User: The target is shikimate kinase from Salinicoccus.

Target sequence: MILVGFMGSGKSTVAKALGERLGLDVMELDAEIYALSGKTIPEIFAEEGEEGFRNYEYRVLSSACENDGIISTGGGIITHDDSYEMIRKTDRKVIFLNATFDSLYERISDDNSRPLASQPREHVKALYDSRIERYRNAADHEVDTACGLEDTVEAILNLTR

Starting binder: GKEELLKEYKKYVKELPEQFQSPFYDLMENFPKMSDEEIKKLIDNLKELVKLYKNGNKKEFYEFIYEFFYKP

Predicted complex (target, then binder):
Amino acid sequence: MILVGFMGSGKSTVAKALGERLGLDVMELDAEIYALSGKTIPEIFAEEGEEGFRNYEYRVLSSACENDGIISTGGGIITHDDSYEMIRKTDRKVIFLNATFDSLYERISDDNSRPLASQPREHVKALYDSRIERYRNAADHEVDTACGLEDTVEAILNLTR
Amino acid sequence: GKEELLKEYKKYVKELPEQFQSPFYDLMENFPKMSDEEIKKLIDNLKELVKLYKNGNKKEFYEFIYEFFYKP
């Protein structure tokens, strides 16, 4: 199972809950990039730029697809053509975790611990709008997360049956 | 108006390393949809980013770039 969706959609939280219910490992791709490279993502950007980061992301996605775990992806994974095509063509179930842009932006904005909480709304909306078609084209199912964690998890479990 | 904000924005983009300028120029396509207040806030963030780079705060600089453009 692969979870895709924009920042604030709850991919990591949902993946953890699904892993507990199904007895499956959870593979957080950002953590797998650190495990593979020995570098934080900002360090990869410094040394190899976006292309280097996206290539690591592709490599860990490919490796993760060889296992029966639950894969939690970064929000931007579908912007890289090779990763997008891998997700679109996989036999694994791909679940798009969605919410309204207003809900997603509220969750992003509520994190006042970082300068990112001050991102211009129109910038974030442009990113969301640019990605929505690829999320939908890659996913087998779209699940609205407005109902909360437990209902979201139950909806996904029902789809896998 | 927005012409003055655009000139100020470009001024600070040129102070970034050349390899990081292009995403900030691309962001200007959103300016017609943004309020003047949002653009001013973006310029203030850009000024801080330039300061981080010039002061040698590489870790904070690259974290901002990743979180702003690529993490979402």
């Amino acid at each position: 199972m692969i979870l895709v969706g924009f920042m604030g959609s709850g991919k990591s939280t949902v993946a953890k809950a699904l892993g507990e219910r199904l007895g499956l490992d959870v593979m957080e791709l950002d953590a797998e990039i650190y495990a593979l490279s020995g570098k934080t993502i900002p360090e990869i950007f410094a040394e190899e730029g976006e292309e280097g980061f996206r290539n690591y992301e592709y490599r860990v996605l490919s490796s993760a697809c060889e296992n029966d775990g639950i894969i939690s992806t970064g929000g931007g994974i579908i912007t890289h053509d090779d990763s997008y095509e891998m997700i679109r063509k996989t036999d694994r179930k791909v679940i798009f975790l969605n919410a309204t842009f207003d809900s997603l932006y509220e969750r992003i904005s509520d994190d006042n611990s970082r300068p990112l909480a001050s991102q211009p709304r129109e910038h974030v909306k442009a990113l969301y709008d640019s990605r929505i078609e690829r999320y939908r084209n890659a996913a087998d199912h779209e699940v609205d997360t407005a109902c909360g964690l437990e209902d979201t998890v139950e909806a996904i479990l029902n789809l896998t049956r | 108006g927005k012409e003055e904000l655009l000139k100020e924005y470009k001024k600070y983009v040129k102070e970034l390393p050349e390899q990081f300028q292009s995403p900030f120029y691309d962001l200007m396509e959103n300016f017609p949809k943004m309020s003047d207040e949002e653009i001013k806030k973006l310029i203030d963030n850009l000024k801080e980013l330039v300061k981080l780079y010039k002061n040698g705060n590489k870790k904070e600089f690259y974290e901002f770039i990743y979180e702003f453009f690529y993490k979402p």

All structures and outcomes here are computed predictions, not measurements.

The first mutant is Met34Phe/Phe64Ile/Phe68Met. Met34 touches the target's Pro120 and Glu122, and Phe64 has no steady partner. Phe68 lies against target Leu116, Gln119, Pro120 and His123, with a backbone hydrogen bond to His123. Is it better, worse or a tie?

Model: Better, by prediction, so it becomes the parent, the design that further edits build on. On the target, Phe34 adds His123, Ile64 meets Leu116 and Ala117, and Met68 settles against Ala117 and Gln119, hydrogen-bonding to the latter through the backbone. The new hydrophobic shapes may fit this stretch more closely, though no single edit can be credited.

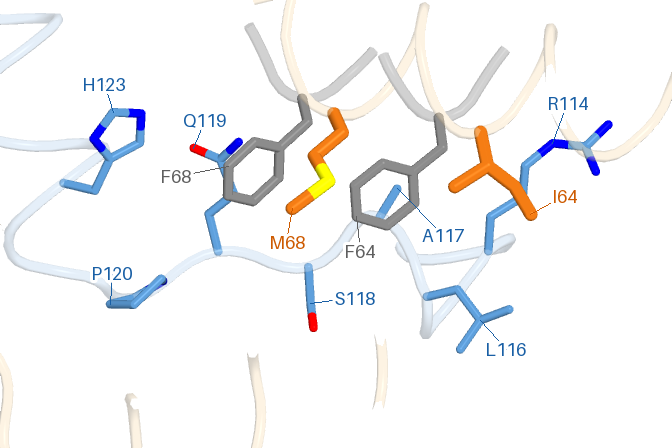
Phe68Met and Phe64Ile near target Leu116, Ala117, Gln119 and His123, with old side chains gray, new ones orange and target residues blue. Throughout, dashed lines are the polar contacts of just the one model drawn; the text goes by what most predictions agree on, which may be fewer bonds.

User: Asn45 touches the target's Leu116, and Tyr66 its Ile41, Pro42 and Phe45. Does Asn45Gly/Tyr66Gly help or hurt?

Model: It hurts the prediction badly, and the parent stays. No reliable binding arrangement emerges. Glycine strips an aromatic ring from a hydrophobic patch, and both edits may loosen their helices.

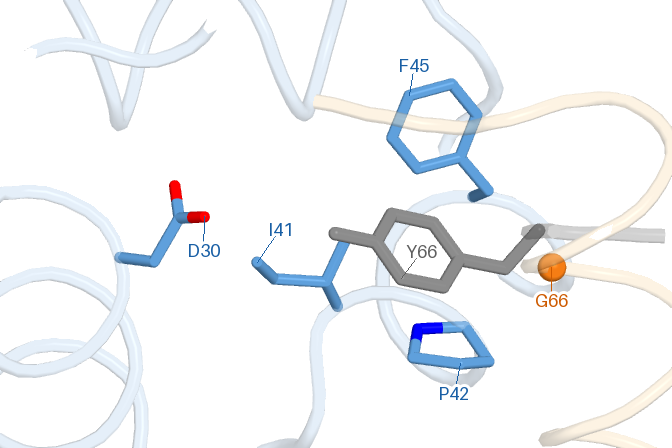
Tyr66Gly beside target Ile41, Pro42 and Phe45.

User: Leu27 rests on the target's His123, Leu52 grazes its Leu116, and Glu67 forms a salt bridge with its Arg114. Would Leu27Thr/Leu52Pro/Glu67Ile help or hurt the interaction?

Model: Hurt, in the prediction, so it is dropped. The binder's position becomes uncertain. A proline inside a helix, a lost charge pair and a smaller side chain at 27 are all plausible causes.

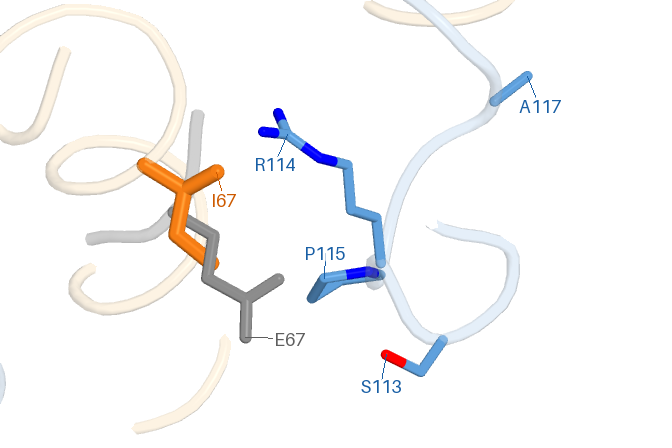
Glu67Ile near target Arg114 and Pro115.

User: How would you tag Leu27Arg/Lys71Gly? Leu27 contacts target His123, and Lys71 target Met7.

Model: Predicted worse, and not kept. The complex has no dependable geometry. Arginine may suit the histidine ring less well than leucine does, while glycine removes the side chain that covers Met7.

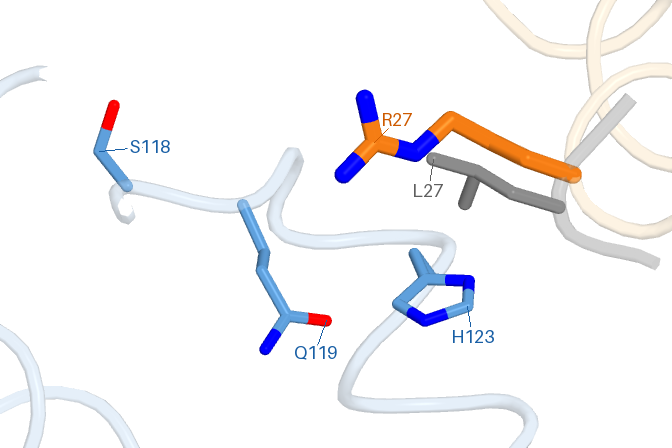
Leu27Arg near target Gln119 and His123.

User: Glu38 touches target Pro120, Met68 target Ala117 and Gln119, and Pro72 target Met7, with a backbone hydrogen bond to target Arg131. Does Glu38Asp/Met68Ile/Pro72Val help or hurt?

Model: Neither, as modelled, so the parent stands. Val72 adds the target's Phe6 and Leu127, but Ile68 loses the backbone bond to Gln119, and Asp38 sits near the like charge of target Glu122. Gains and losses may cancel.

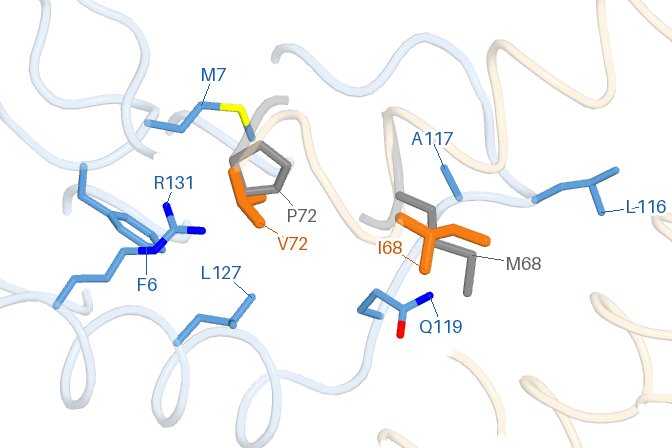
Pro72Val and Met68Ile with target Phe6, Met7, Leu127, Ala117 and Gln119.

User: Glu60 brushes the target's Arg114, while Glu63 salt-bridges to it and touches target Pro42. Would Glu60Asp/Glu63Lys help or hurt?

Model: Neither, really, by prediction, and it is set aside. Asp60 has no steady contact. Lys63 keeps both neighbours despite facing a positive charge, which suggests that this salt bridge is dispensable.

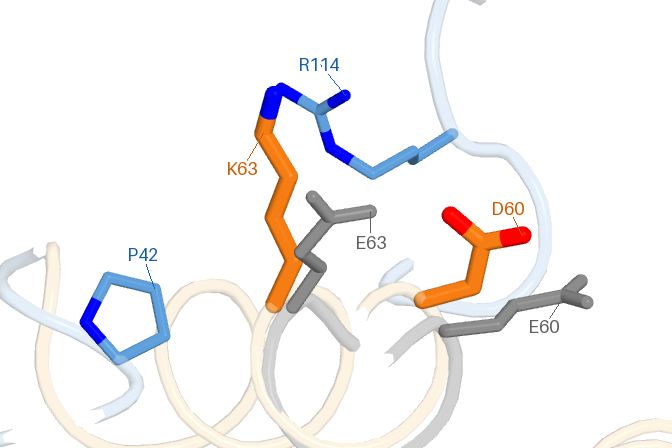
Glu63Lys and Glu60Asp near target Pro42 and Arg114.

User: Phe20 contacts target Ala46, and Glu38 target Pro120. Is Phe20Tyr/Glu38Tyr better, worse or a tie?

Model: Worse in the model, so the parent is unchanged. The binder cannot be placed with confidence. The added hydroxyl at 20 or the bulky ring at 38 may be hard to accommodate, but no contacts are available to say which.

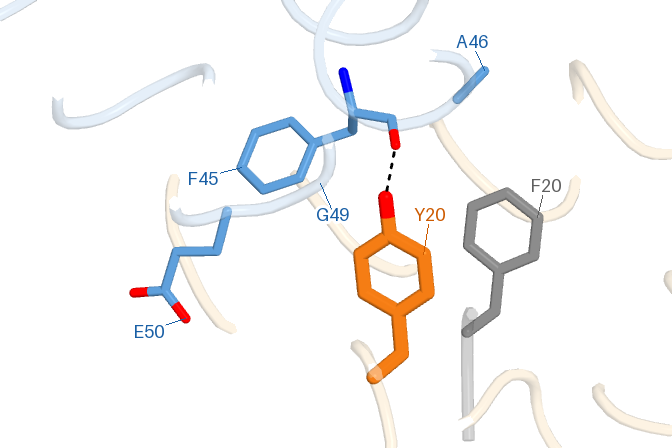
Phe20Tyr near target Phe45, Ala46 and Glu50.

User: Gln19 makes no lasting contact with the target. Does Gln19Arg help or hurt?

Model: The prediction is about level, so it is not adopted. Arg19 hydrogen-bonds to the backbone of target Ala46. Such a bond from a long, flexible side chain may gain little over bonding to water.

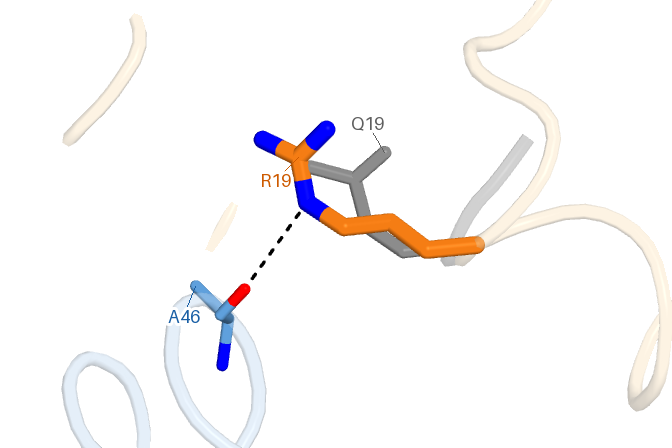
Gln19Arg beside target Ala46.

User: On the target, Tyr62 touches Pro42 and Ala46, Met68 touches Ala117 and Gln119, and Phe69 only skims Gln119. Would Tyr62Gln/Met68Ser/Phe69Leu help or hurt?

Model: No real change is predicted, and the parent remains. Gln62 keeps only Ala46, Ser68 keeps Ala117 and the backbone bond to Gln119, and Leu69 has no steady partner. The binder's Pro72 also loses target Met7. Bulk at the three edited positions seems unnecessary.

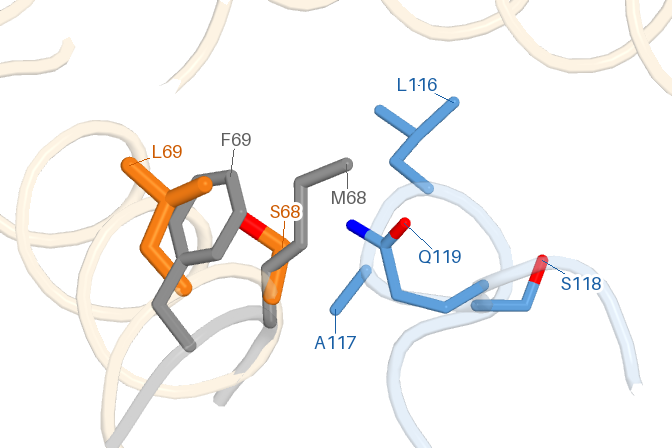
Met68Ser and Phe69Leu near target Ala117 and Gln119.

User: Gln19 has no steady partner, and Asn30 just reaches target His123. What is the tag for Gln19His/Asn30Tyr?

Model: A predicted tie, not carried forward. His19 grazes target Ala46, and Tyr30 lies against target His123 and Ala126. These added contacts may be too peripheral to matter.

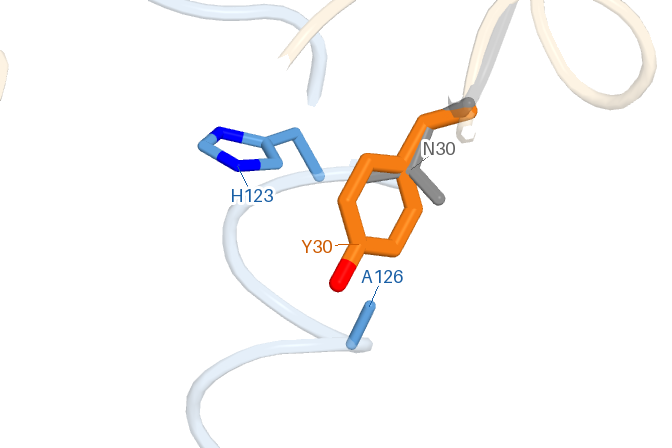
Asn30Tyr beside target His123 and Ala126.

User: Glu63 touches target Pro42 and pairs with target Arg114. Pro72 touches target Met7 and has its backbone bond to target Arg131. Does Glu63Gln/Pro72Ile help or hurt?

Model: It helps the prediction and becomes the parent. Gln63 keeps both neighbours, while the binder's Glu60 takes over the salt bridge. Ile72 holds its old contacts and adds the target's Phe6 and Leu127. Isoleucine plausibly suits this hydrophobic patch, but valine reached the same residues in a tied mutant, so those contacts alone don't explain the gain.

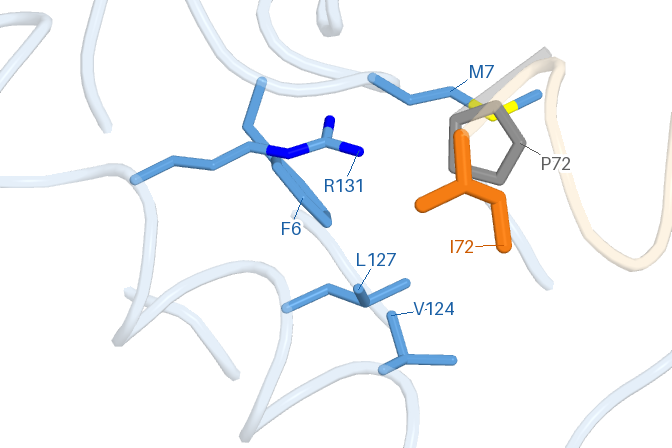
Pro72Ile among target Phe6, Met7, Leu127 and Arg131.

User: Leu52 lightly contacts target Leu116, and Met68 sits against target Ala117 and Gln119. Would Leu52Phe/Met68Gln help or hurt?

Model: Neither is expected, so the parent holds. Phe52 meets Leu116 more fully, and Gln68 preserves methionine's contacts. Elsewhere, the binder's Glu38 loses target Pro120 and its Gln63 loses target Pro42, perhaps offsetting any gain.

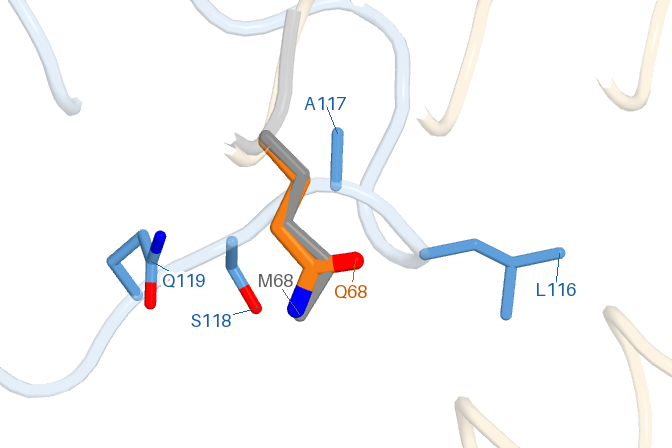
Met68Gln near target Ala117 and Gln119.

User: Ile64 lies against target Leu116 and Ala117, and Glu67 pairs with target Arg114. Is Ile64Gln/Glu67Lys better, worse or a tie?

Model: Far worse, as computed, and it is discarded. No convincing complex forms. Glutamine brings a polar group to a hydrophobic contact, and lysine puts a positive charge beside arginine. Both mutants lacking Glu67 fare poorly, hinting that it matters more than the acid at 63, though neither isolates it.

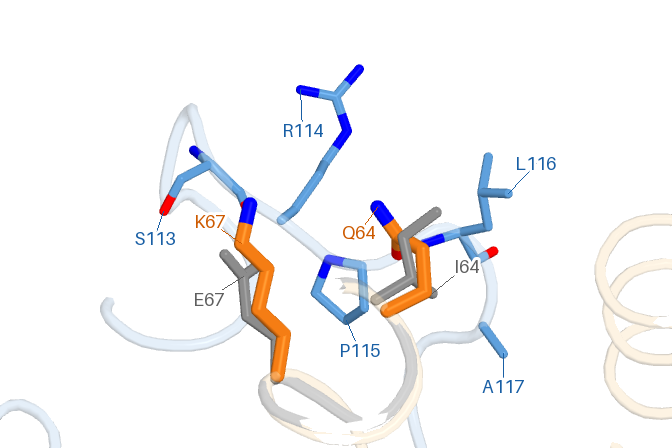
Ile64Gln and Glu67Lys near target Arg114, Leu116 and Ala117.

User: Asn45 touches the target's Leu116. Does Asn45Leu help or hurt?

Model: It helps, by prediction, and is the new parent. Leu45 rests on target Pro115, where a nonpolar side chain probably suits the ring, and leucine also favors a helix. The binder's Glu48 leaves Leu116 and replaces Glu60 in pairing with target Arg114, which Gln63 no longer touches. Binder Lys33 reaches target Glu122, and binder Glu38 hydrogen-bonds to the backbone of target Arg121.

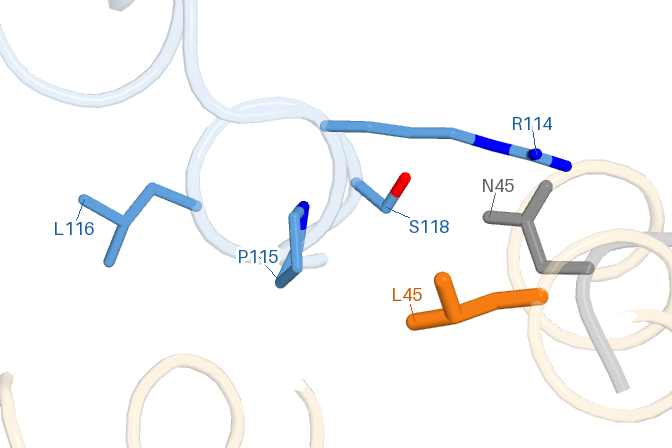
Asn45Leu near target Pro115 and Leu116.

User: Leu27 contacts target His123, while Glu38 touches target Pro120 and has that bond to Arg121. Would Leu27Val/Glu38Asp help or hurt?

Model: Hurt, by a large predicted margin, so the parent stays. Both shorter side chains still touch their partners, but the Arg121 bond goes. Binder Leu45 and Glu67 lose target Pro115, and binder Glu48 loses its salt bridge, although binder Tyr70 gains a hydrogen bond to target Glu50. Shorter reach may shift the whole interface. Asp38 was tolerated earlier, in a parent without the Arg121 bond, so either edit could be responsible.

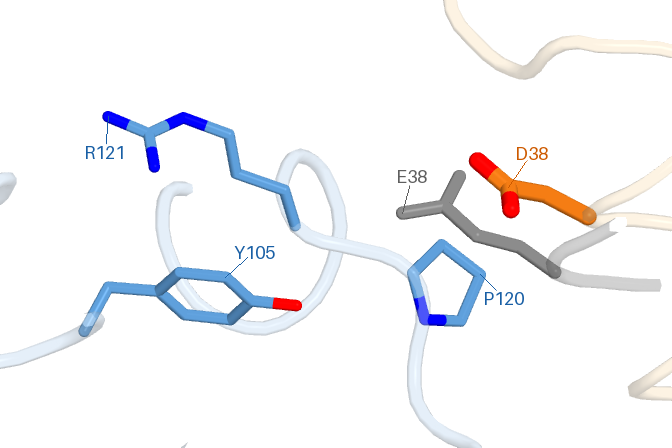
Glu38Asp near target Pro120 and Arg121.

User: Tyr70 lies against the target's Phe45 and Glu50. How would you tag Tyr70Arg?

Model: Far worse in the prediction, and it is not kept. The binder finds no well-defined position. Arginine could in principle pair with Glu50, but this site seems to need the aromatic ring against Phe45.

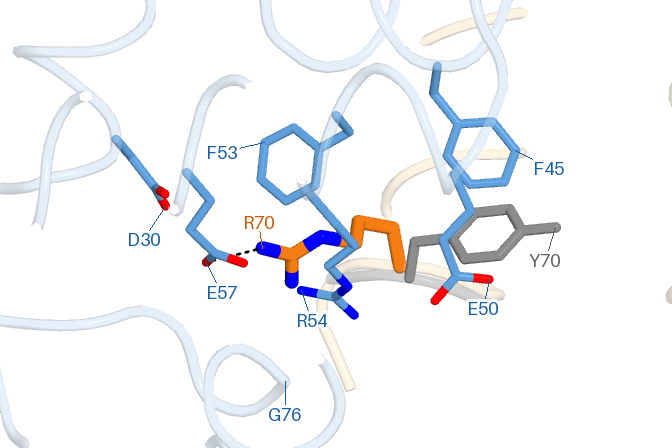
Tyr70Arg near target Phe45, Glu50 and Arg54.

User: Neither Pro23 nor Gly56 contacts the target steadily. Does Pro23Lys/Gly56Glu help or hurt?

Model: It helps, as modelled, and both edits are kept. Lys23 forms a salt bridge with target Glu50, and the binder's Lys41 now touches target Ser118. Glu56, in a loop, still has no steady partner. The charge pair is the likeliest reason, and removing a helical proline may help, but Glu56 could contribute indirectly.

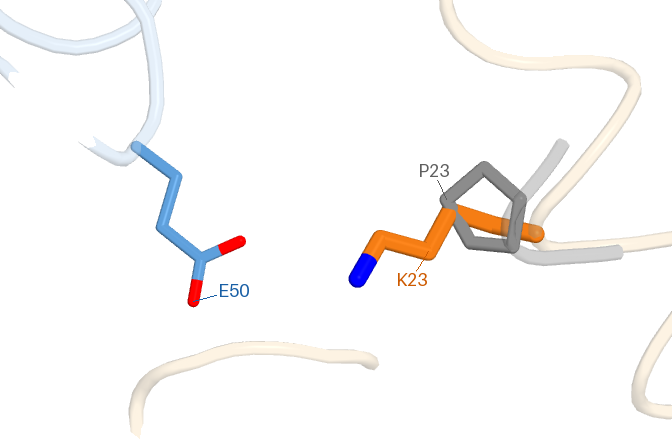
Pro23Lys beside target Glu50.

User: Which design is best overall?

Model: That one, carrying Pro23Lys/Met34Phe/Asn45Leu/Gly56Glu/Glu63Gln/Phe64Ile/Phe68Met/Pro72Ile. Its predicted interface is confident and far better than the starting one.

Final binder: GKEELLKEYKKYVKELPEQFQSKFYDLMENFPKFSDEEIKKLIDLLKELVKLYKNENKKEFYQIIYEMFYKI

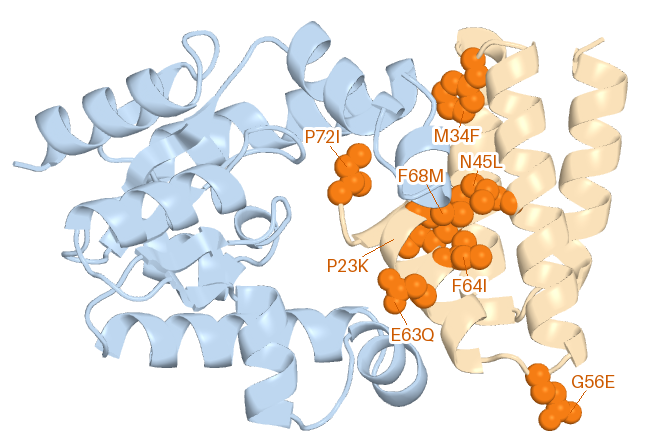
The whole final complex, with the target pale blue, the binder pale orange and side chains that differ from the start as orange spheres.

User: What does this target want from a binder?

Model: The predictions favor hydrophobic cover in three places. Binder Tyr66 and Tyr70 put aromatic rings on the target's Ile41 and Phe45 patch, with Tyr70 the best supported. Binder Leu45, Ile64 and Met68 gather around target Pro115, while Leu27, Phe34 and Leu42 cover the stretch from target Pro120 to His123. Binder Ile72 meets the target's Phe6, Met7, Ile108, Val124 and Leu127.

Around these, they favor a positive side chain at binder position 23, facing target Glu50, and glutamates at 38 and 67. In the final model, Glu38 bonds to the backbone of target Arg121, and Glu67 bonds to target Ser113 in place of its earlier salt bridge. Binder positions 19, 30, 62, 63, 68 and 69 appear more forgiving.

The predictions argue most directly against arginine at binder position 70. On evidence from combined edits, they also disfavor replacing Leu27 or Glu67, a polar residue at 64, tyrosines at 20 and 38, proline at 52, and glycine at contact positions 45, 66 and 71.